# A minibinder against PqqD

The target is the bacterial pyrroloquinoline quinone biosynthesis protein PqqD.

Target sequence: MEPTDLKDLTFSKKEDFVTREIAGETIIVPIRKQAGDLESIYTLNELGTTIWGMIDGKTKVSKIIEAIHENYNTSRENAARDVVEFLQSLEEARLIQSSK

Starting binder: PPRAVRRAVFRPPPPLWRAFAEALALEDRGEARRLVEAALDRQEREIAPFLRERRPPPLTPELEIWEYRLPPPPQ

The predicted pose of the binder on its target:
């Protein structure tokens, strides 16, 4: 499955967690109404925190990829793969959801 | 598996761990949220070094997400 299927999507944060930015990194503590499984706390490093700030329900994945590609002078293919995998990990953790 | 994503299980310091686990055990999600927020505010000085506890960064920055599983809440 190609990452290009996600480039026109936007993502938004779910509302069932508390976050704080501490020392340039982010801690995320889910406050889920029904905990069928063990709860987890998540942390994002500085680069992950930057992407987290772009998850606003209106910034397309393609724009996030462009921002990473430009700021880190890395190949567009590497930026796309890393950003898509990161977003998929956040979605798997039920921290974000796709818009549309 | 994505190389930019790391998942680890470790135990936070006991006071922070207890506050989160206790708050999350409540049925009232609004109160749970308030207690988690208060714990984060009170313990920021203890949290910052915890967040930096990792290997030195590589020459090329990576995207990192770390997962820390809480224990079951106390009875």
């Amino acid at each position: 499955m190609e990452p290009t299927d996600l480039k026109d999507l936007t993502f938004s944060k779910k509302e069932d967690f508390v976050t704080r930015e501490i020392a340039g990194e982010t801690i995320i503590v889910p406050i889920r109404k029904q905990a069928g499984d063990l709860e987890s706390i998540y942390t994002l490093n500085e680069l992950g925190t930057t992407i987290w700030g772009m998850i606003d329900g209106k910034t397309k994945v393609s724009k996030i990829i462009e921002a990473i590609h430009e700021n880190y002078n890395t190949s567009r293919e590497n930026a796309a793969r890393d950003v898509v995998e990161f977003l998929q990990s956040l979605e798997e953790a039920r921290l974000i959801q796709s818009s549309k | 598996p994505p190389r930019a994503v790391r998942r680890a299980v470790f135990r936070p310091p006991p006071p922070l761990w207890r506050a989160f686990a206790e708050a999350l055990a409540l049925e009232d999600r609004g109160e749970a949220r308030r207690l988690v927020e208060a714990a984060l505010d009170r313990q920021e000085r203890e949290i910052a070094p915890f967040l930096r506890e990792r290997r030195p960064p590589p020459l090329t920055p990576e995207l990192e997400i770390w997962e820390y599983r809480l224990p079951p809440p106390p009875q």

All structures and binding effects here are computed predictions, not experimental measurements.

## The binder's first strand and helices

What happens when binder valine 5 and leucine 40 both change to tyrosine? The modelled interaction gets much weaker. Val5 originally touches target Ser89, and Leu40 rests against target Arg20 and Ile27, but this candidate cannot be placed reliably. Either ring may be too bulky. Only improvements carry forward, so the starting design remains the running best.

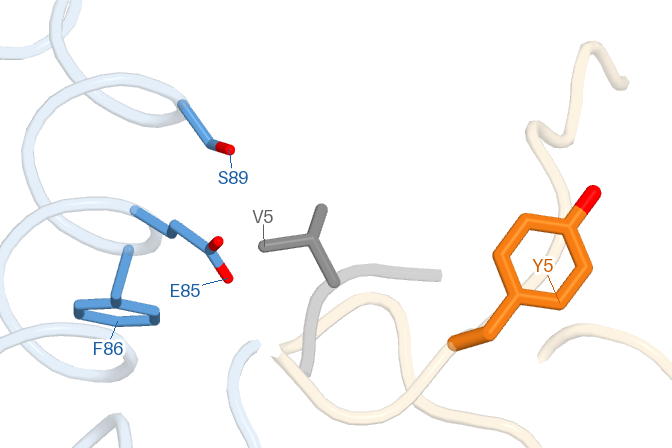
Valine 5 to tyrosine, overlaid on the earlier pose, with the old side chain gray, the new one orange, and target Glu85, Phe86 and Ser89 blue. Dashes in these pictures mark polar contacts in a single prediction; the text counts only contacts that most of the models share.

Does mutating binder valine 36 to isoleucine matter? Predicted binding stays about the same. The larger side chain, on the second helix, keeps target Val18 and Val29 but loses Ile31.

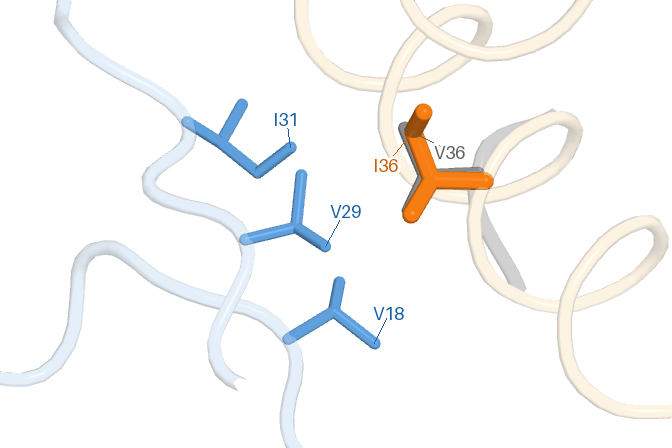
Valine 36 to isoleucine, beside target Val18, Val29 and Ile31.

How does leucine 24 to valine fare in the binder's first helix? It greatly weakens the modelled interaction. Leu24 lies against target Ile31 and Glu39, whereas valine meets Arg32, Lys33 and Leu38 in a shifted pose. Binder Phe20 also loses target Val29 and Ile41, suggesting that leucine's reach helps seat the helix.

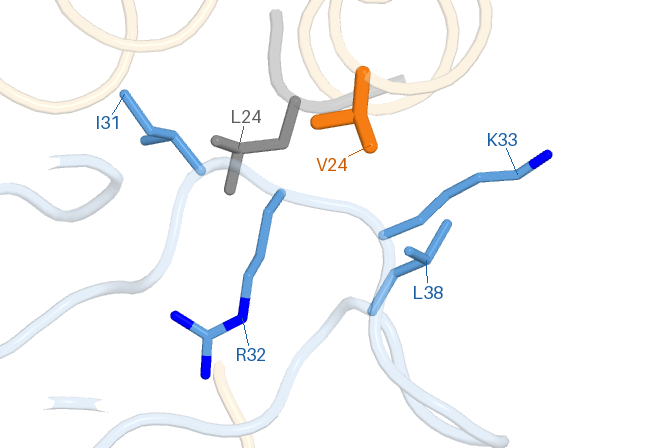
Leucine 24 to valine, overlaid in the new pose, with target Ile31, Arg32, Lys33 and Leu38.

What follows from pairing binder valine 5 to glutamine with arginine 54 to glutamate? Modelled strength hardly changes, although the pose shifts. The contact with target Ser89 and the salt bridge to target Glu25 both disappear, so neither seems essential.

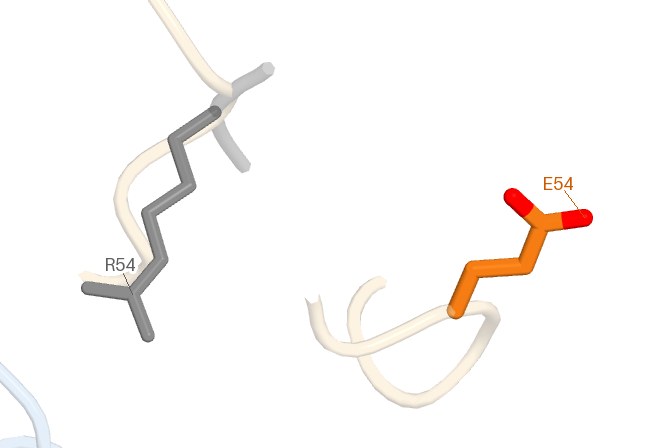
Arginine 54 to glutamate, with the old binder overlaid on the new pose.

## The connecting loop and second helix

What does glutamate 62 to glycine do in the binder's loop? The modelled interaction gets stronger, and this candidate becomes the running best. The backbone hydrogen bond to target Asn45 persists, while binder Ala4 gains target Phe86 and binder Leu40 gains target Val18. Glycine's flexibility may help the loop settle.

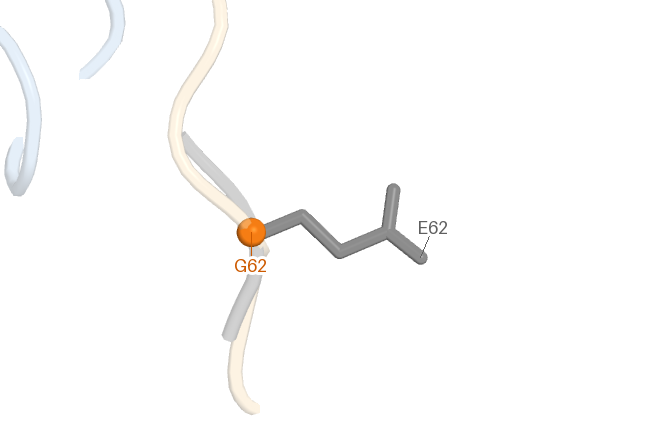
Glutamate 62 to glycine in the binder.

Suppose binder leucine 40 changes to asparagine: what then? Predicted binding is far weaker, with no dependable pose. Leucine in the running best touches target Val18, Arg20 and Ile27, a largely greasy patch that a polar amide probably covers poorly.

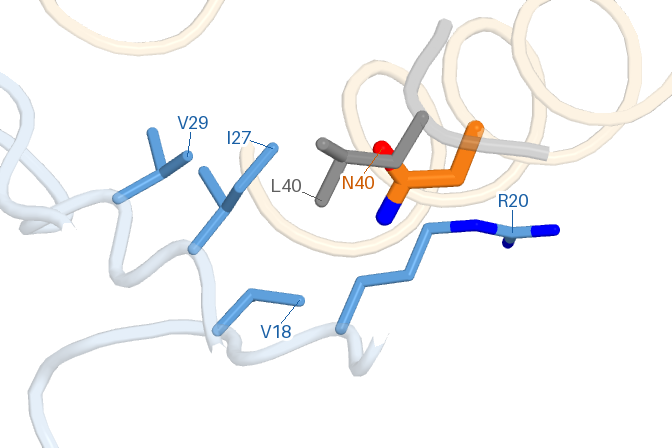
Leucine 40 to asparagine, among target Val18, Arg20, Ile27 and Val29.

What about binder leucine 40 to glutamate together with glutamate 64 to serine? The modelled interaction again weakens sharply, and the pose is uncertain. Glu64 originally touches target Asn45 and bonds to it through the backbone. A charge on Leu40's nonpolar patch is a plausible cause, but this candidate does not separate the mutations.

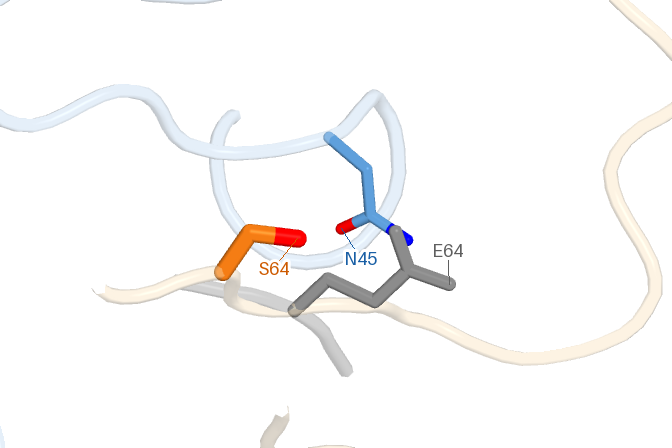
Glutamate 64 to serine, overlaid on the earlier pose beside target Asn45.

How does the binder respond to arginine 55 to glycine? Its modelled interaction is essentially unchanged. This loop position gives up its packing and salt bridge with target Glu25, suggesting that the charge pair adds little.

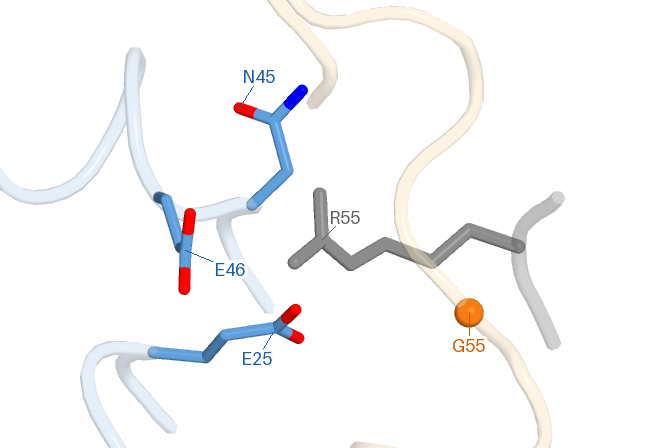
Arginine 55 to glycine, near target Glu25, Asn45 and Glu46.

What is the effect of binder arginine 29 to aspartate? Predicted strength holds about level. Arginine, on the second helix, lies against target Ile31 and Lys33 and hydrogen-bonds to the Arg32 backbone. Aspartate instead forms a salt bridge with Arg32, which may compensate.

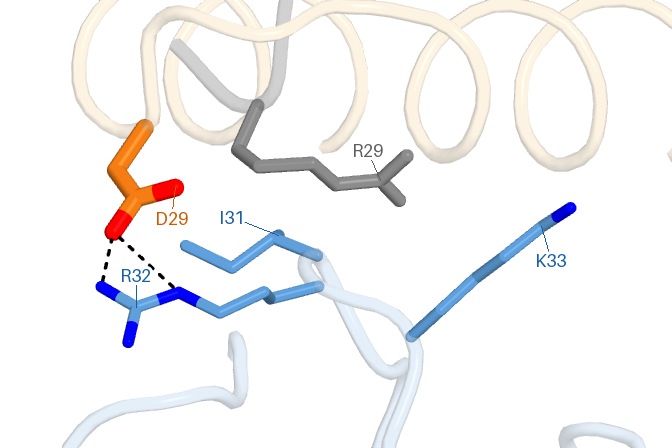
Arginine 29 to aspartate, with target Ile31, Arg32 and Lys33.

And binder arginine 29 to leucine? The modelled interaction becomes far weaker, and no trustworthy pose emerges. Leucine's side chain offers neither arginine's hydrogen bond nor aspartate's salt bridge, so the region around target Arg32 seems to need a polar partner.

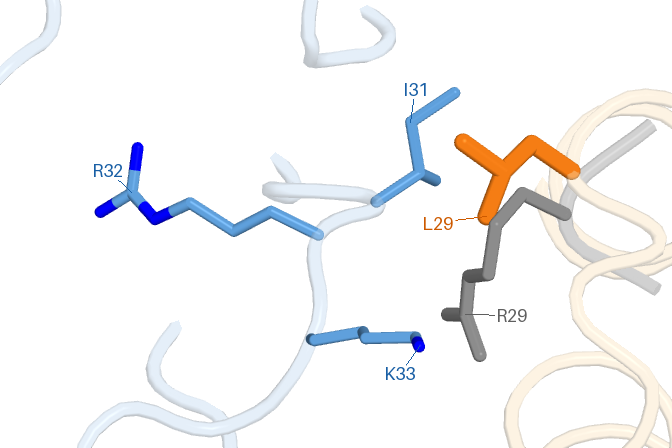
Arginine 29 to leucine, with target Ile31, Arg32 and Lys33.

Do binder isoleucine 47 to methionine and proline 61 to serine make a difference? Together they leave predicted binding much as it was. Methionine preserves the hydrophobic contact with target Ile22. Serine just grazes target Asn45, while the running best's proline has no consistent partner.

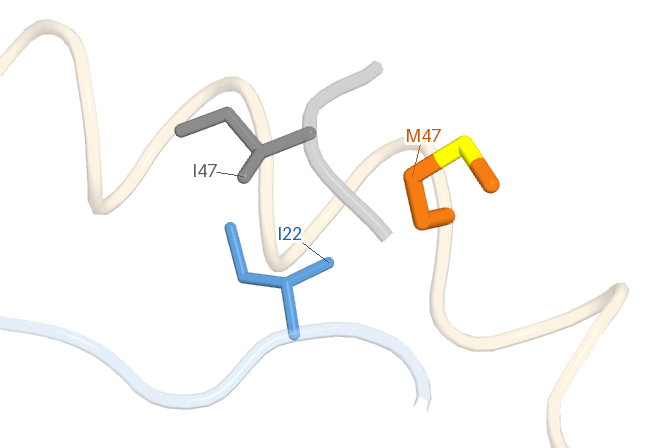
Isoleucine 47 to methionine, overlaid in the new pose beside target Ile22.

## The paired strand and second helix

What comes of binder glutamate 44 to phenylalanine plus leucine 70 to proline? The modelled interaction is much weaker. Position 44 still touches target Ile22, but the pose shifts, and position 70 loses its packing against target Glu39 and Ile41 and its backbone bond to Glu39. Proline's lack of an amide hydrogen may be responsible, though phenylalanine could contribute.

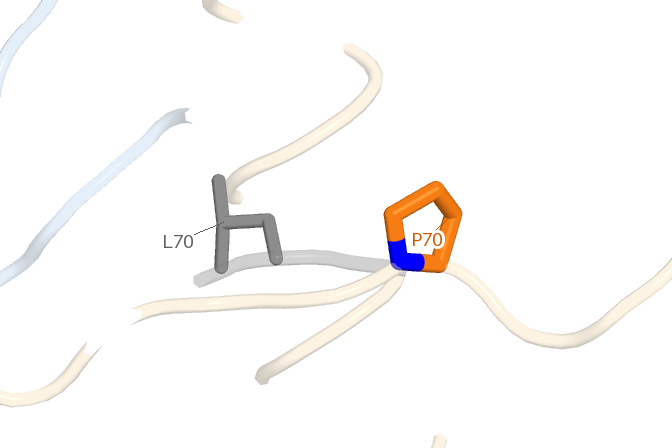
Leucine 70 to proline, with the old binder overlaid on the new pose.

How does tyrosine 68 to arginine play out in the binder's second strand? Predicted binding weakens greatly. Tyrosine pairs backbone to backbone with target Ile41 and leans on Thr43, and arginine keeps neither contact as the binder moves. The ring may help hold the strands in register.

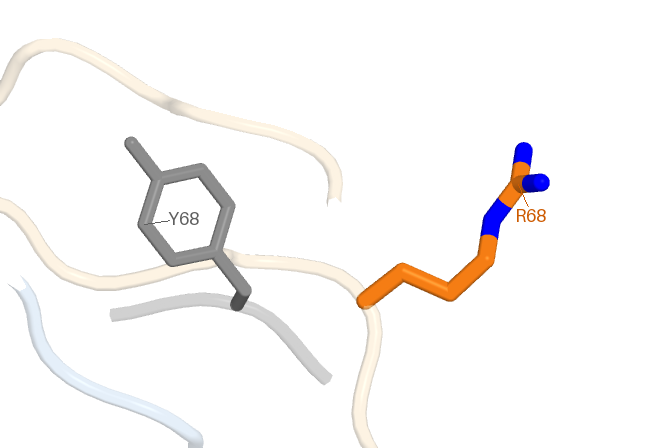
Tyrosine 68 to arginine, with the old binder overlaid on the new pose.

What do proline 49 to alanine and glutamate 53 to arginine do in the binder's second helix? They strengthen the modelled interaction, and both join Gly62 in the running best. Neither position steadily touches the target before or after, so direct contacts do not explain the gain. Removing proline may steady the helix, but neither mutation is tested alone.

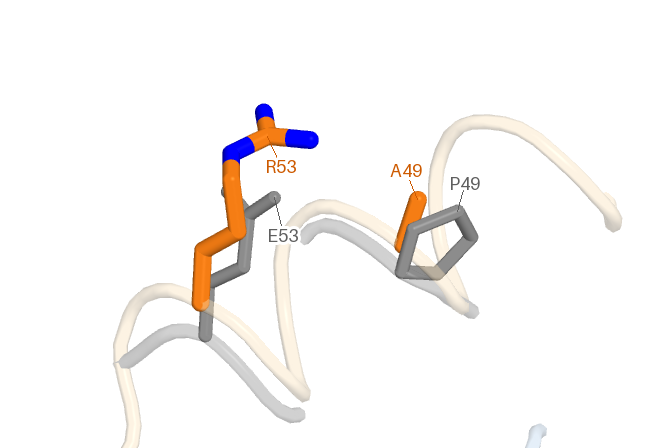
Proline 49 to alanine and glutamate 53 to arginine in the binder.

On this background, what does binder valine 36 to isoleucine bring? There is no appreciable change in modelled strength. Both side chains touch target Val18, Val29 and Ile31, so valine appears large enough and is retained.

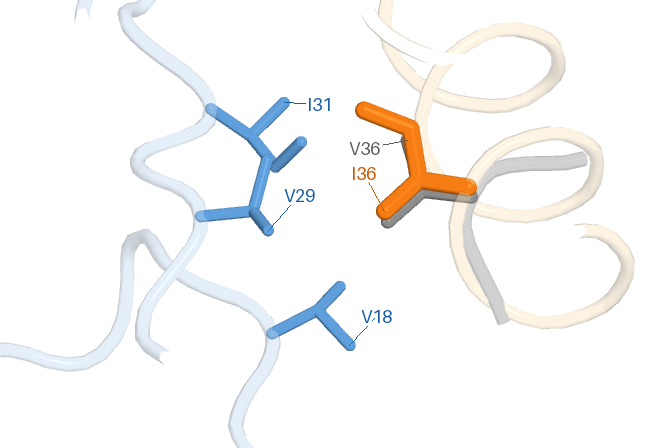
Valine 36 to isoleucine, against target Val18, Val29 and Ile31.

## The helical face

Where do binder arginine 33 to phenylalanine and leucine 51 to arginine lead? They give a far weaker modelled interaction. Phenylalanine keeps target Val18 and Ile31 but loses the hydrogen bonds to the Glu15 and Phe17 backbone. Arg51 keeps target Thr43 and adds a salt bridge to Glu25. The lost hydrogen bonds may outweigh that addition, although either mutation could be responsible.

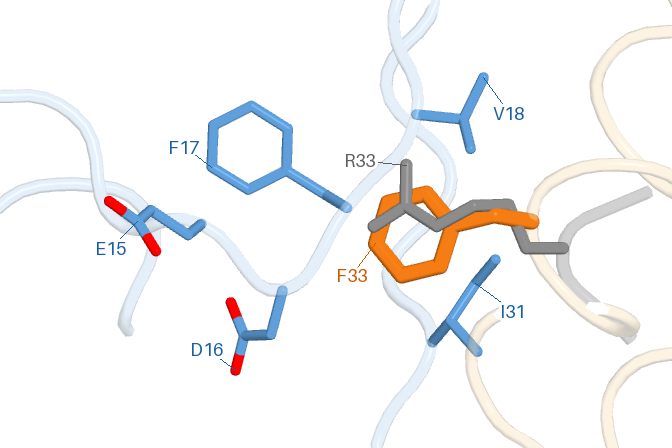
Arginine 33 to phenylalanine, near target Glu15, Asp16, Phe17, Val18 and Ile31.

How does a candidate with binder phenylalanine 20 to lysine and phenylalanine 50 to valine compare? Its predicted binding is much weaker. Phe20 touches target Ile41, and lysine adds target Val29, Glu39 and a hydrogen bond to the Pro30 backbone. Position 50 has no lasting target contact either way, so these contacts leave the decline unexplained.

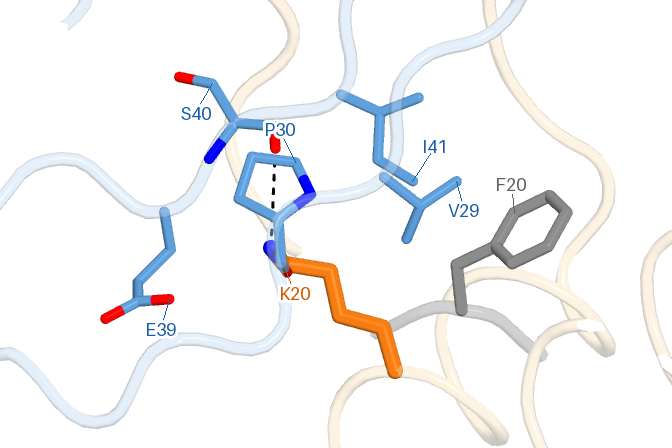
Phenylalanine 20 to lysine, with target Val29, Pro30, Glu39 and Ile41.

What if binder phenylalanine 20 to lysine comes with arginine 11 to glutamate? The modelled interaction gets weaker. Lysine makes the same contacts as in the previous candidate, and loop position 11 has no steady partner before or after. Binder Val36 loses target Ile31 and binder Leu40 loses target Ile27, which may contribute.

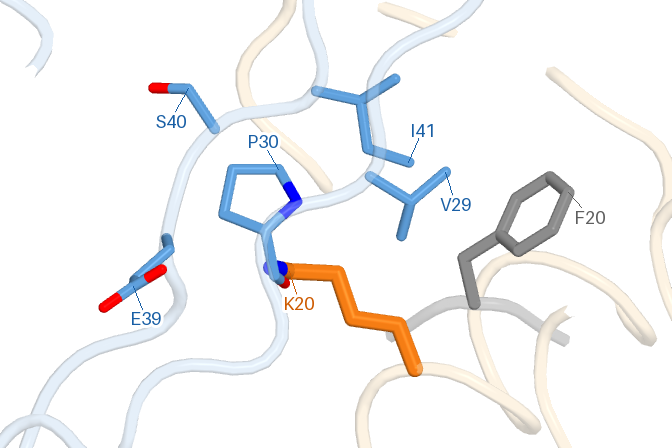
Phenylalanine 20 to lysine, beside target Val29, Pro30, Glu39 and Ile41.

And binder phenylalanine 20 to lysine with glutamine 43 to leucine? Modelled strength roughly matches the running best. Lysine touches target Val29, Leu38 and Ile41 and bonds to the Pro30 and Asp37 backbone, while position 43 still lacks a steady target contact. Lysine's effect therefore seems to depend on the accompanying mutation.

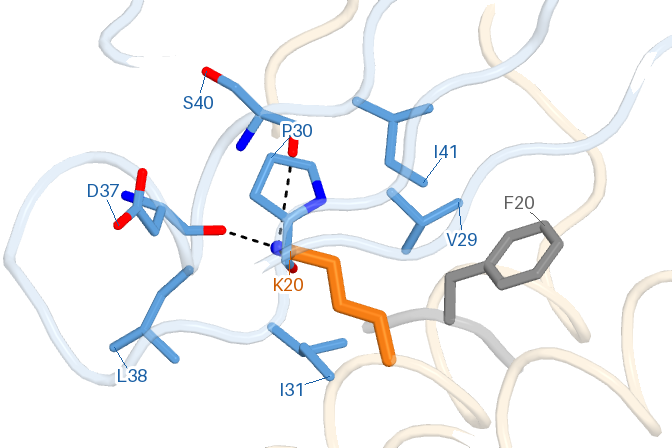
Phenylalanine 20 to lysine, with target Val29, Pro30, Asp37, Leu38 and Ile41.

## The whole interface

The overall best design carries glutamate 62 to glycine, proline 49 to alanine and glutamate 53 to arginine. Its modelled interaction is far stronger than the starting design's.

Final binder: PPRAVRRAVFRPPPPLWRAFAEALALEDRGEARRLVEAALDRQEREIAAFLRRRRPPPLTPGLEIWEYRLPPPPQ

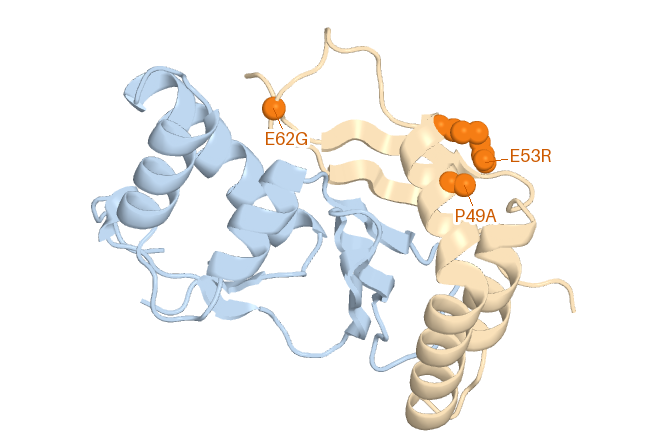
The final complex, with the target pale blue, the binder pale orange and the mutated side chains as orange spheres.

The predictions favor nonpolar helix side chains over target Val18, Ile27, Val29 and Ile31: leucine at binder positions 24 and 40, and valine or isoleucine at 36. Beside that patch, they favor arginine or aspartate at binder position 29, and probably Arg33 for its hydrogen bonds to the target backbone.

They also favor backbone pairing of binder Glu64, Trp66, Tyr68 and Leu70 with target Asn45, Thr43, Ile41 and Glu39, respectively, while hydrophobic binder Leu63 and Ile65 sit against target Phe86 and its neighbors. Gly62 suits the binder's loop, and Ala49 with Arg53 suits its second helix. Individual salt bridges to target Glu25 appear dispensable.

In the binder, the predictions argue against valine at 24, leucine at 29, a polar residue at 40, arginine at 68 and, less certainly, proline at 70.